Shaping a nanobody against a LytTR family regulator

An arginine projects from a strand of the target, a LytTR family transcriptional regulator from a Bacteroidota bacterium, at a site that also offers acidic, aromatic and aliphatic side chains. The binder is a nanobody of 119 residues. All structures and outcomes here are computational predictions about the interface, not measurements.

Target sequence: MEQMPLKWIALPQNGGYVLSDVKDILYCESDGNYSTVYMQDGSRHLACRKLKEMEARLPKECFVRIHHGYLVNLFHVKKYHRGDGGQVELSNGLRLDVSRRKKQAFLERLIVV

Starting nanobody sequence: EVQLQESGGGLVQAGGSLRLSCAASGRTDSIFVMGWFRQAPGKEREFVAEIKRRSGRTYYADSVKGRFTISRDNAKNTVYLQMNSLKPEDTAVYYCAAITIASGRFAYWGQGTQVTVSS

The two are predicted to dock like this:
């Protein structure tokens, strides 16, 4: 159990941080030893953490790893397009690949009817 | 501040190739994404390609996938756009753009370089 339930993320900007609600994150993308955080408002922020570290720190009930390069916010996933691993489509229309290894774990987060 | 200078535009026959360059100067250590956009007469500026400075990961608009390649030389603070199999619809002014840690968006733009593809 986490020491403190925190739904806020500190995003680096101009010698300090902008505090944002984690619900406003669309997805995080691997960027070498860093991660790019893509926000609902179209801004992008460079986080000083690898994607695996982002995955560990963000709320697991909302965030799922769909690819070695992508961690998505389920609240913003609107469609799933079938394929080898398939693709998710986010609320902004962006499509992101789901890797074959991650497909089953992602689908298990859904109630498939 | 960041300044961007494009070069390499020109006139080329359909099916031909051009290579664009964009040199960044100023506070280049703050750049984490560089990219290319284009604007044809009477149309809105559209995304072409981008590259992450650190990882080198690239992204392309569907209309150019397989024909255009973005690359970088971090030592020179320069990105390139190799344009192959050019079509008349690729005719546009091509702009280099950058995202910095502070901007979070494409906030720095070059002056543009004209690419004209004749049929």
């Amino acid at each position: 159990m986490e020491q403190m339930p925190l739904k806020w993320i500190a995003l680096p900007q101009n010698g300090g941080y902008v505090l944002s609600d984690v619900k406003d994150i669309l997805y995080c993308e691997s960027d070498g030893n860093y991660s790019t955080v893509y926000m609902q408002d179209g801004s992008r922020h460079l986080a000083c953490r690898k994607l695996k570290e982002m995955e560990a720190r963000l709320p697991k009930e909302c965030f799922v790893r769909i690819h070695h390069g992508y961690l998505v916010n389920l609240f913003h996933v609107k469609k799933y397009h079938r394929g080898d691993g398939g693709q998710v489509e986010l609320s902004n229309g962006l499509r992101l690949d789901v890797s074959r290894r991650k497909k089953q774990a992602f689908l298990e987060r859904l109630i498939v009817v | 501040e960041v300044q961007l200078q494009e070069s390499g535009g020109g006139l080329v026959q359909a099916g031909g190739s051009l290579r664009l360059s964009c040199a960044a100067s100023g506070r280049t250590d703050s750049i984490f994404v560089m990219g290319w956009f284009r604007q044809a007469p009477g149309k809105e500026r559209e995304f072409v390609a981008e590259i992450k400075r650190r990882s080198g990961r690239t992204y392309y608009a569907d209309s150019v996938k397989g024909r255009f390649t973005i690359s970088r030389d971090n030592a020179k603070n320069t990105v390139y756009l190799q344009m192959n199999s050019l079509k008349p619809e690729d005719t546009a002014v091509y702009y280099c753009a950058a995202i910095t840690i502070a901007s979070g968006r494409f906030a720095y733009w070059g002056q543009g370089t004209q690419v004209t593809v004749s049929s």

Numbering is sequential along each chain and follows no antibody scheme. The arginine is the target's Arg44, which meets all three of the nanobody's binding loops, CDR1, CDR2 and CDR3. Each design is made from, and compared with, the current lead, initially the starting nanobody.

The first design puts histidine in place of the binder's Phe106, a CDR3 residue that only grazes the target's Arg44. It ranks far worse, with no reliable binding pose. So slight a contact does not explain the loss; the phenylalanine may instead support the loop's shape.

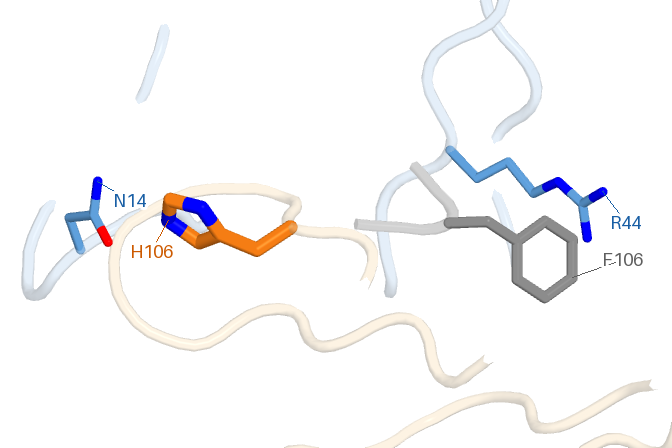
Histidine in place of Phe106, laid onto the earlier pose near the target's Asn14 and Arg44, with the old side chain gray, the new one orange and target residues blue. Throughout, dashed lines are the polar contacts of just the one model drawn; the discussion ignores those that don't recur across predictions.

The next design has isoleucine in place of Phe32 in CDR1, with methionine in place of Lys52 and arginine in place of Ser55 in CDR2. Phe32 rests against the target's Arg44 and Leu46. Lys52 forms a salt bridge with the target's Glu29, lies against Asp31 and hydrogen-bonds to Thr36 and Tyr38, while Ser55 hydrogen-bonds to Asp31. Predicted binding is greatly reduced, and no dependable pose emerges. A ring, a charge and a hydroxyl disappear together, so their effects cannot be separated.

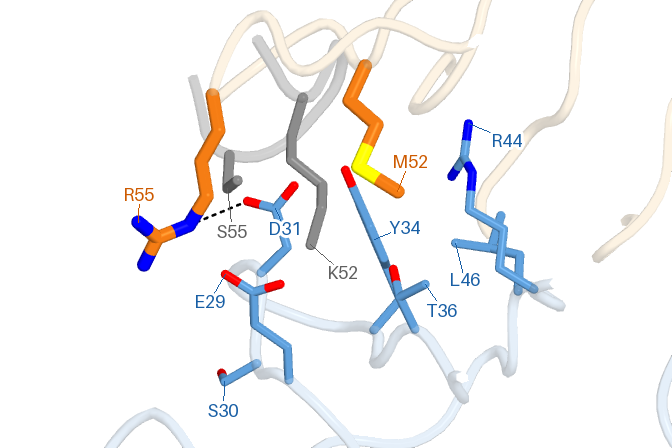
Methionine in place of Lys52 and arginine in place of Ser55, with target residues including Glu29, Asp31 and Thr36.

Alanine in place of Val33 shortens a CDR1 side chain that makes marginal contact with the target's Arg44. Predicted affinity is much lower, and the complex cannot be placed with confidence. The contacts offer little explanation, though valine may help brace the neighboring loops.

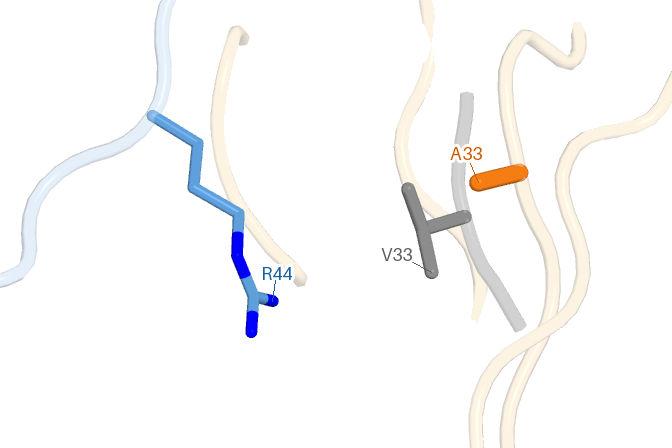
Alanine in place of Val33, beside the target's Arg44.

In CDR3, aspartate in place of Ile99 changes a residue that lies against the target's Arg44. The design ranks far worse and has no trustworthy pose. Although aspartate could pair with arginine, this position probably needs nonpolar bulk, and a partly buried carboxylate is costly to strip of water.

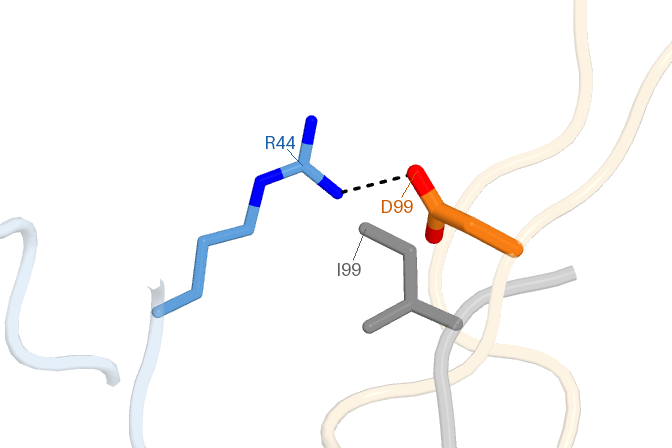
Aspartate in place of Ile99, beside the target's Arg44.

Three CDR2 replacements come together: glycine in place of Ser55, lysine in place of Arg57 and glycine in place of Tyr59. Ser55 hydrogen-bonds to the target's Asp31, and Arg57 and Tyr59 meet its Glu29 through a salt bridge and a hydrogen bond, respectively. Predicted binding is reduced. Lys57 keeps the salt bridge and hydrogen-bonds to the backbone of the target's Ser30, but neither glycine holds a steady contact. Lost contacts or added flexibility could be responsible.

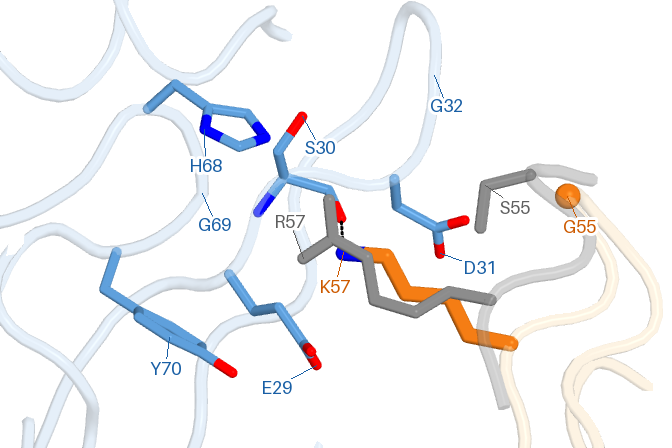
Lysine in place of Arg57 and glycine in place of Ser55, with target residues including Glu29, Ser30 and Asp31.

Glutamate in place of Arg105 reverses a CDR3 charge. The arginine forms a salt bridge with the target's Asp41, hydrogen-bonds to its backbone and leans on Ser43. Predicted affinity is far lower, with no convincing pose. Repulsion between carboxylates probably compounds the loss of the salt bridge.

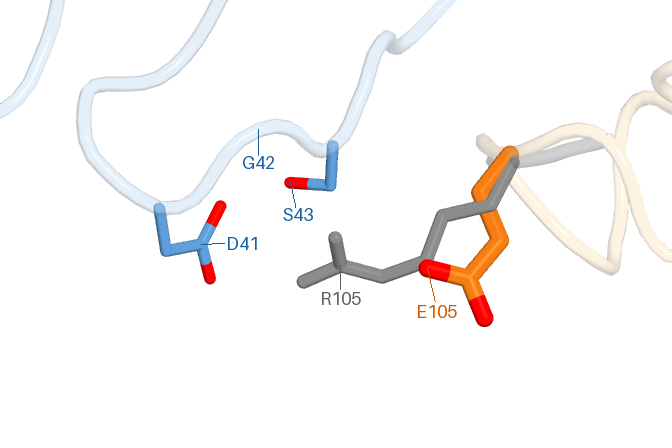
Glutamate in place of Arg105, laid onto the earlier pose by the target's Asp41, Gly42 and Ser43.

Another design combines glutamine in place of Glu50, threonine in place of Tyr59 and leucine in place of Arg105. The original residues engage the target's Arg44, Glu29 and Asp41, respectively, with Glu50 in CDR2 forming a salt bridge. It ranks far worse, and its pose is uncertain. Neutralizing both Glu50 and Arg105 is a plausible cause, although neither change is isolated.

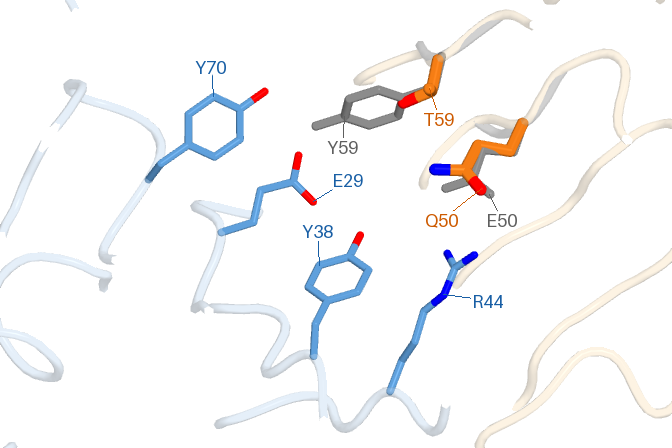
Threonine in place of Tyr59 and glutamine in place of Glu50, laid onto the earlier pose near the target's Glu29, Tyr38 and Arg44.

Arginine in place of Ser55, leucine in place of Ile99 and glutamate in place of Arg105 alter the residues facing the target's Asp31, Arg44 and Asp41. Predicted binding is sharply reduced, leaving no reliable pose. Glu105 alone has a similar effect, so little can be learned about the other two replacements.

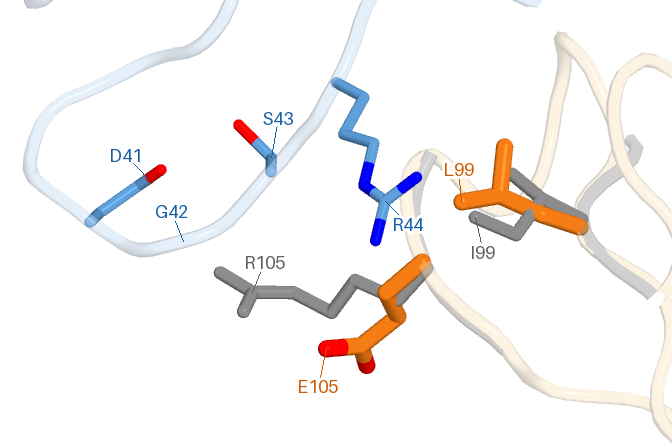
Glutamate in place of Arg105 and leucine in place of Ile99, laid onto the earlier pose near the target's Asp41, Ser43 and Arg44.

Asparagine in place of Phe32 exchanges the ring lying on the target's Arg44 and Leu46 for a small amide. Predicted affinity is much lower, and the nanobody finds no clear position. The amide presumably cannot cover this surface as an aromatic ring does.

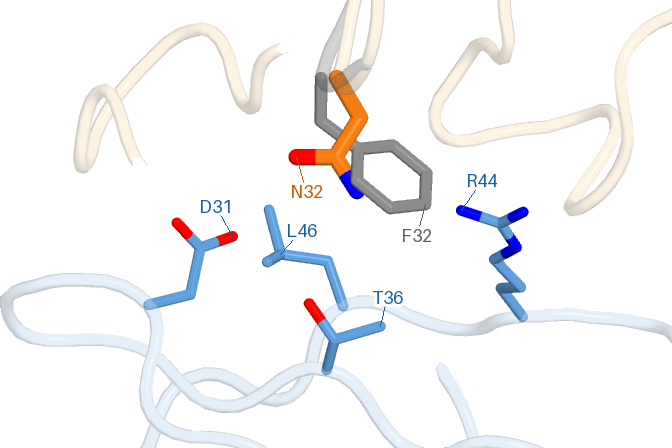
Asparagine in place of Phe32, laid onto the earlier pose among the target's Asp31, Thr36, Arg44 and Leu46.

Serine in place of Gly104 adds a side chain where the CDR3 backbone hydrogen-bonds to the backbone of the target's Arg44. Predicted binding is improved, and this design becomes the current lead. The backbone bond persists, and the binder's Arg105 now also packs against the target's Asp41. In CDR2, Lys52 loses its bond to the target's Tyr38 and Ser55 its backbone bond to Asp31. Serine, being less flexible than glycine, may steady CDR3 against the strand.

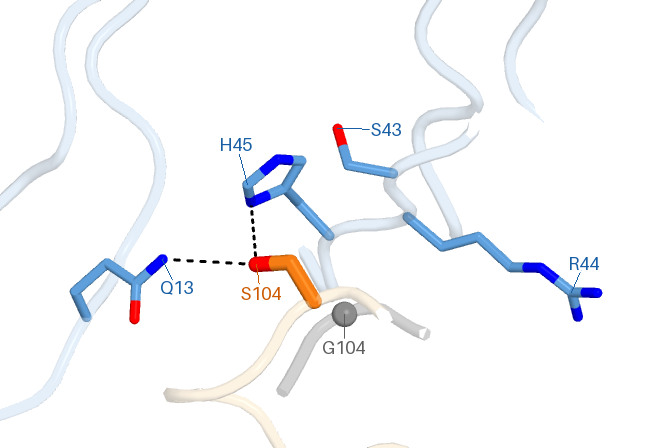
Serine in place of Gly104, with the target's Gln13, Ser43, Arg44 and His45.

On this lead, isoleucine in place of Phe32 is tried alone, where the ring covers the target's Arg44, His45 and Leu46. The design ranks far worse and yields no credible pose. Taken with the asparagine result, this suggests that hydrophobicity is insufficient and that a broad, flat side chain is needed.

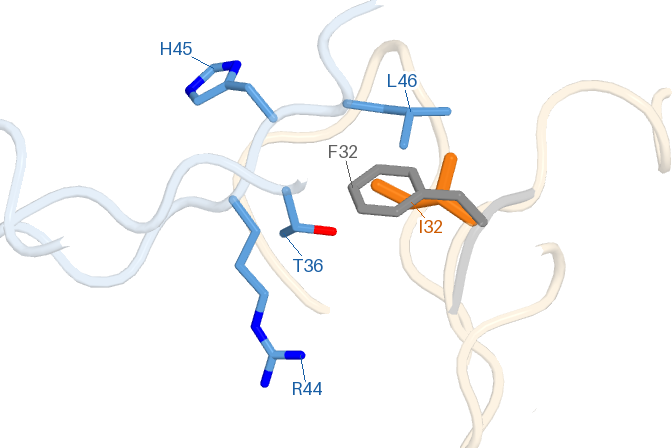
Isoleucine in place of Phe32, laid onto the earlier pose by the target's Thr36, Arg44, His45 and Leu46.

Asparagine in place of Lys52 removes the amine that pairs with the target's Glu29 and hydrogen-bonds to Thr36, along with the chain resting on Asp31. Predicted affinity is far lower, with no dependable pose. With its neighbors unchanged, a short neutral residue apparently cannot take over these interactions.

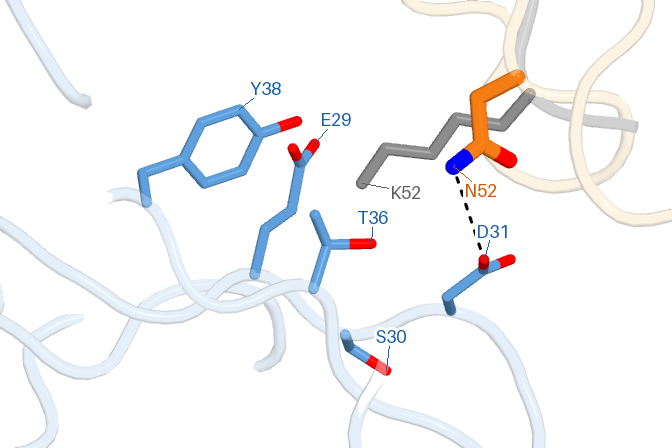
Asparagine in place of Lys52, with target residues including Glu29, Asp31, Thr36 and Tyr38.

Lysine in place of Ile101 introduces a charge at a CDR3 position that, in the current lead, just brushes the target's Pro12, Gln13 and Leu46. Predicted binding is greatly reduced, and the pose is unresolved. These light contacts hardly account for the result, though the largely nonpolar surroundings may disfavor a charge.

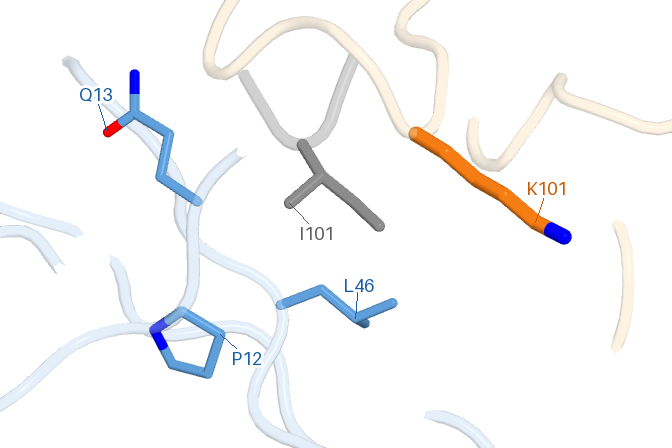
Lysine in place of Ile101, near the target's Pro12, Gln13 and Leu46.

Asparagine in place of Tyr59 shortens a residue that hydrogen-bonds to the target's Glu29. Predicted binding is essentially unchanged, and the lead keeps its tyrosine. Asn59 merely skims the target's Tyr38. The binder's Lys52 trades its hydrogen bond to Thr36 for one to Tyr38, and Arg57 gains one to the Ser30 backbone, while Arg105 no longer packs on Asp41. The tyrosine's bond seems dispensable, perhaps because its neighbors compensate.

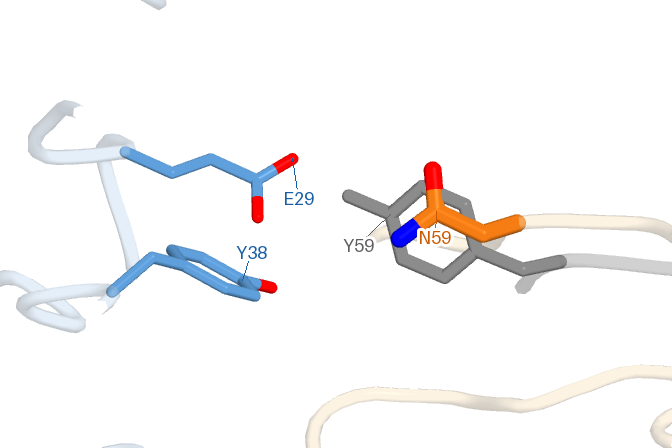
Asparagine in place of Tyr59, near the target's Glu29 and Tyr38.

Tyrosine in place of Arg105 puts a neutral ring where the arginine grips the target's Asp41 and rests on Ser43. The design ranks far worse, without a reliable pose. Because a neutral replacement fares poorly just as an acidic one does, the positive charge and its hydrogen bonding probably matter in themselves.

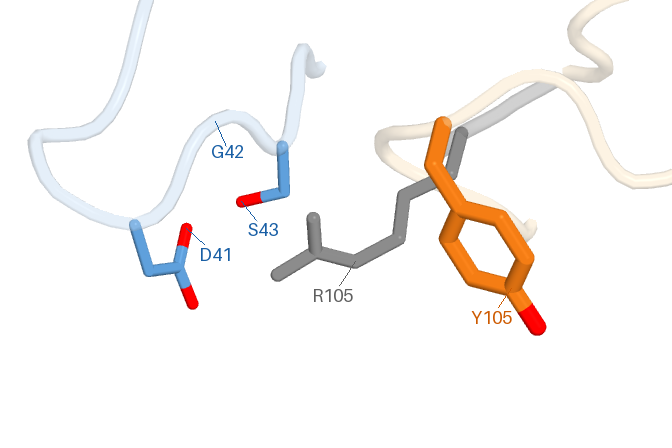
Tyrosine in place of Arg105, laid onto the earlier pose by the target's Asp41, Gly42 and Ser43.

Histidine in place of Tyr59 offers a smaller ring at the hydrogen bond to the target's Glu29. Predicted affinity is higher, and His59 joins Ser104 in the current lead. The hydrogen bond remains and the binder's Arg57 now packs against Glu29, although Arg105 loses its packing on the target's Asp41. Histidine may leave Arg57 more room while preserving the bond that asparagine gives up.

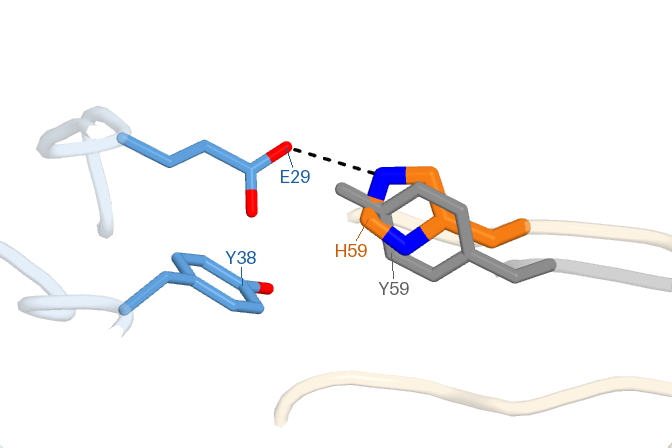
Histidine in place of Tyr59, near the target's Glu29 and Tyr38.

The next design has tryptophan in place of Phe32, serine in place of Lys52 and valine in place of Arg54. Phe32 covers the target's Arg44, His45 and Leu46, Lys52 engages Glu29, Asp31 and Thr36, and Arg54 in CDR2 lies on Tyr34 and Leu46. This design ranks better, and all three replacements enter the current lead. Trp32 keeps the old ring's contacts, extends to Thr36 and hydrogen-bonds to Asp31. Ser52 also bonds to Asp31, and Val54 packs on Tyr34. The larger ring may use space vacated by lysine, which could explain why a short residue at 52 is tolerated here when asparagine alone is not. No single replacement can be credited.

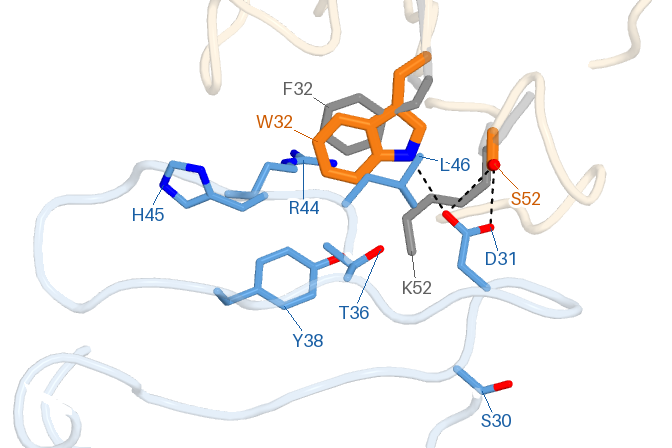
Tryptophan in place of Phe32 and serine in place of Lys52, with target residues including Asp31, Thr36, Arg44 and Leu46.

Serine in place of Val54 puts a hydroxyl at the contact with the target's Tyr34. Predicted binding is reduced, so valine stays. Ser54 still touches Tyr34 and adds a hydrogen bond to the target's Asp31. That bond probably fails to repay the loss of nonpolar surface against the ring, which either valine or an arginine's stem can supply.

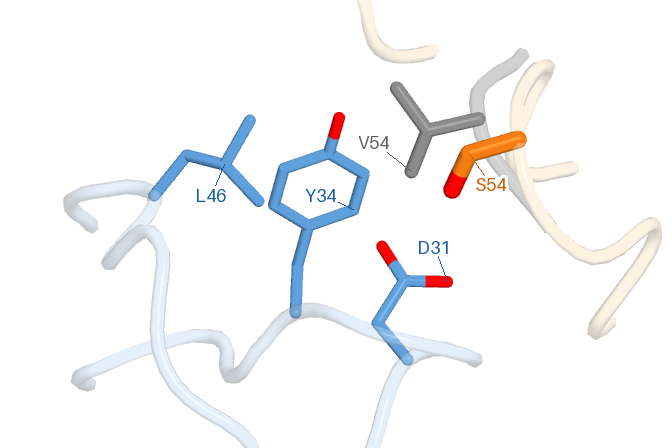
Serine in place of Val54, with the target's Asp31, Tyr34 and Leu46.

The best design overall carries Trp32, Ser52, Val54, His59 and Ser104. It ranks far better than the starting nanobody, and its interface is predicted with confidence.

Final nanobody sequence: EVQLQESGGGLVQAGGSLRLSCAASGRTDSIWVMGWFRQAPGKEREFVAEISRVSGRTHYADSVKGRFTISRDNAKNTVYLQMNSLKPEDTAVYYCAAITIASSRFAYWGQGTQVTVSS

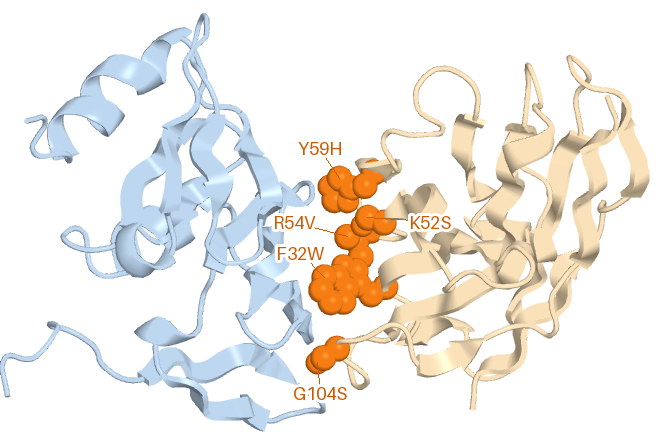
The whole final complex, with the target pale blue, the binder pale orange and side chains that differ from the start as orange spheres.

The predictions favor a binder that surrounds the target's Arg44 with a large aromatic residue at 32, an acid at 50, nonpolar bulk at 99 and a backbone hydrogen bond from 104. Serine suits that last position and, in the best design, also bonds to the target's His45. An arginine at 105 is favored opposite the target's Asp41, and a nonpolar side chain at 54 against its Tyr34.

The target's Glu29 and Asp31 are best met, in these models, by hydrogen-bond donors and a positive charge. The binder's Ser52, Ser55 and His59 serve as donors, while Arg57 forms salt bridges with both acids and reaches Thr36 and Tyr38, despite lying close to the like charge of Arg44. The predictions argue against a nonaromatic residue at 32, an acid at 99, loss of the charge at 105, or removal of Lys52 without accompanying changes. They also favor keeping the binder's Val33, Ile101 and Phe106, whose light contact with the target understates their apparent importance.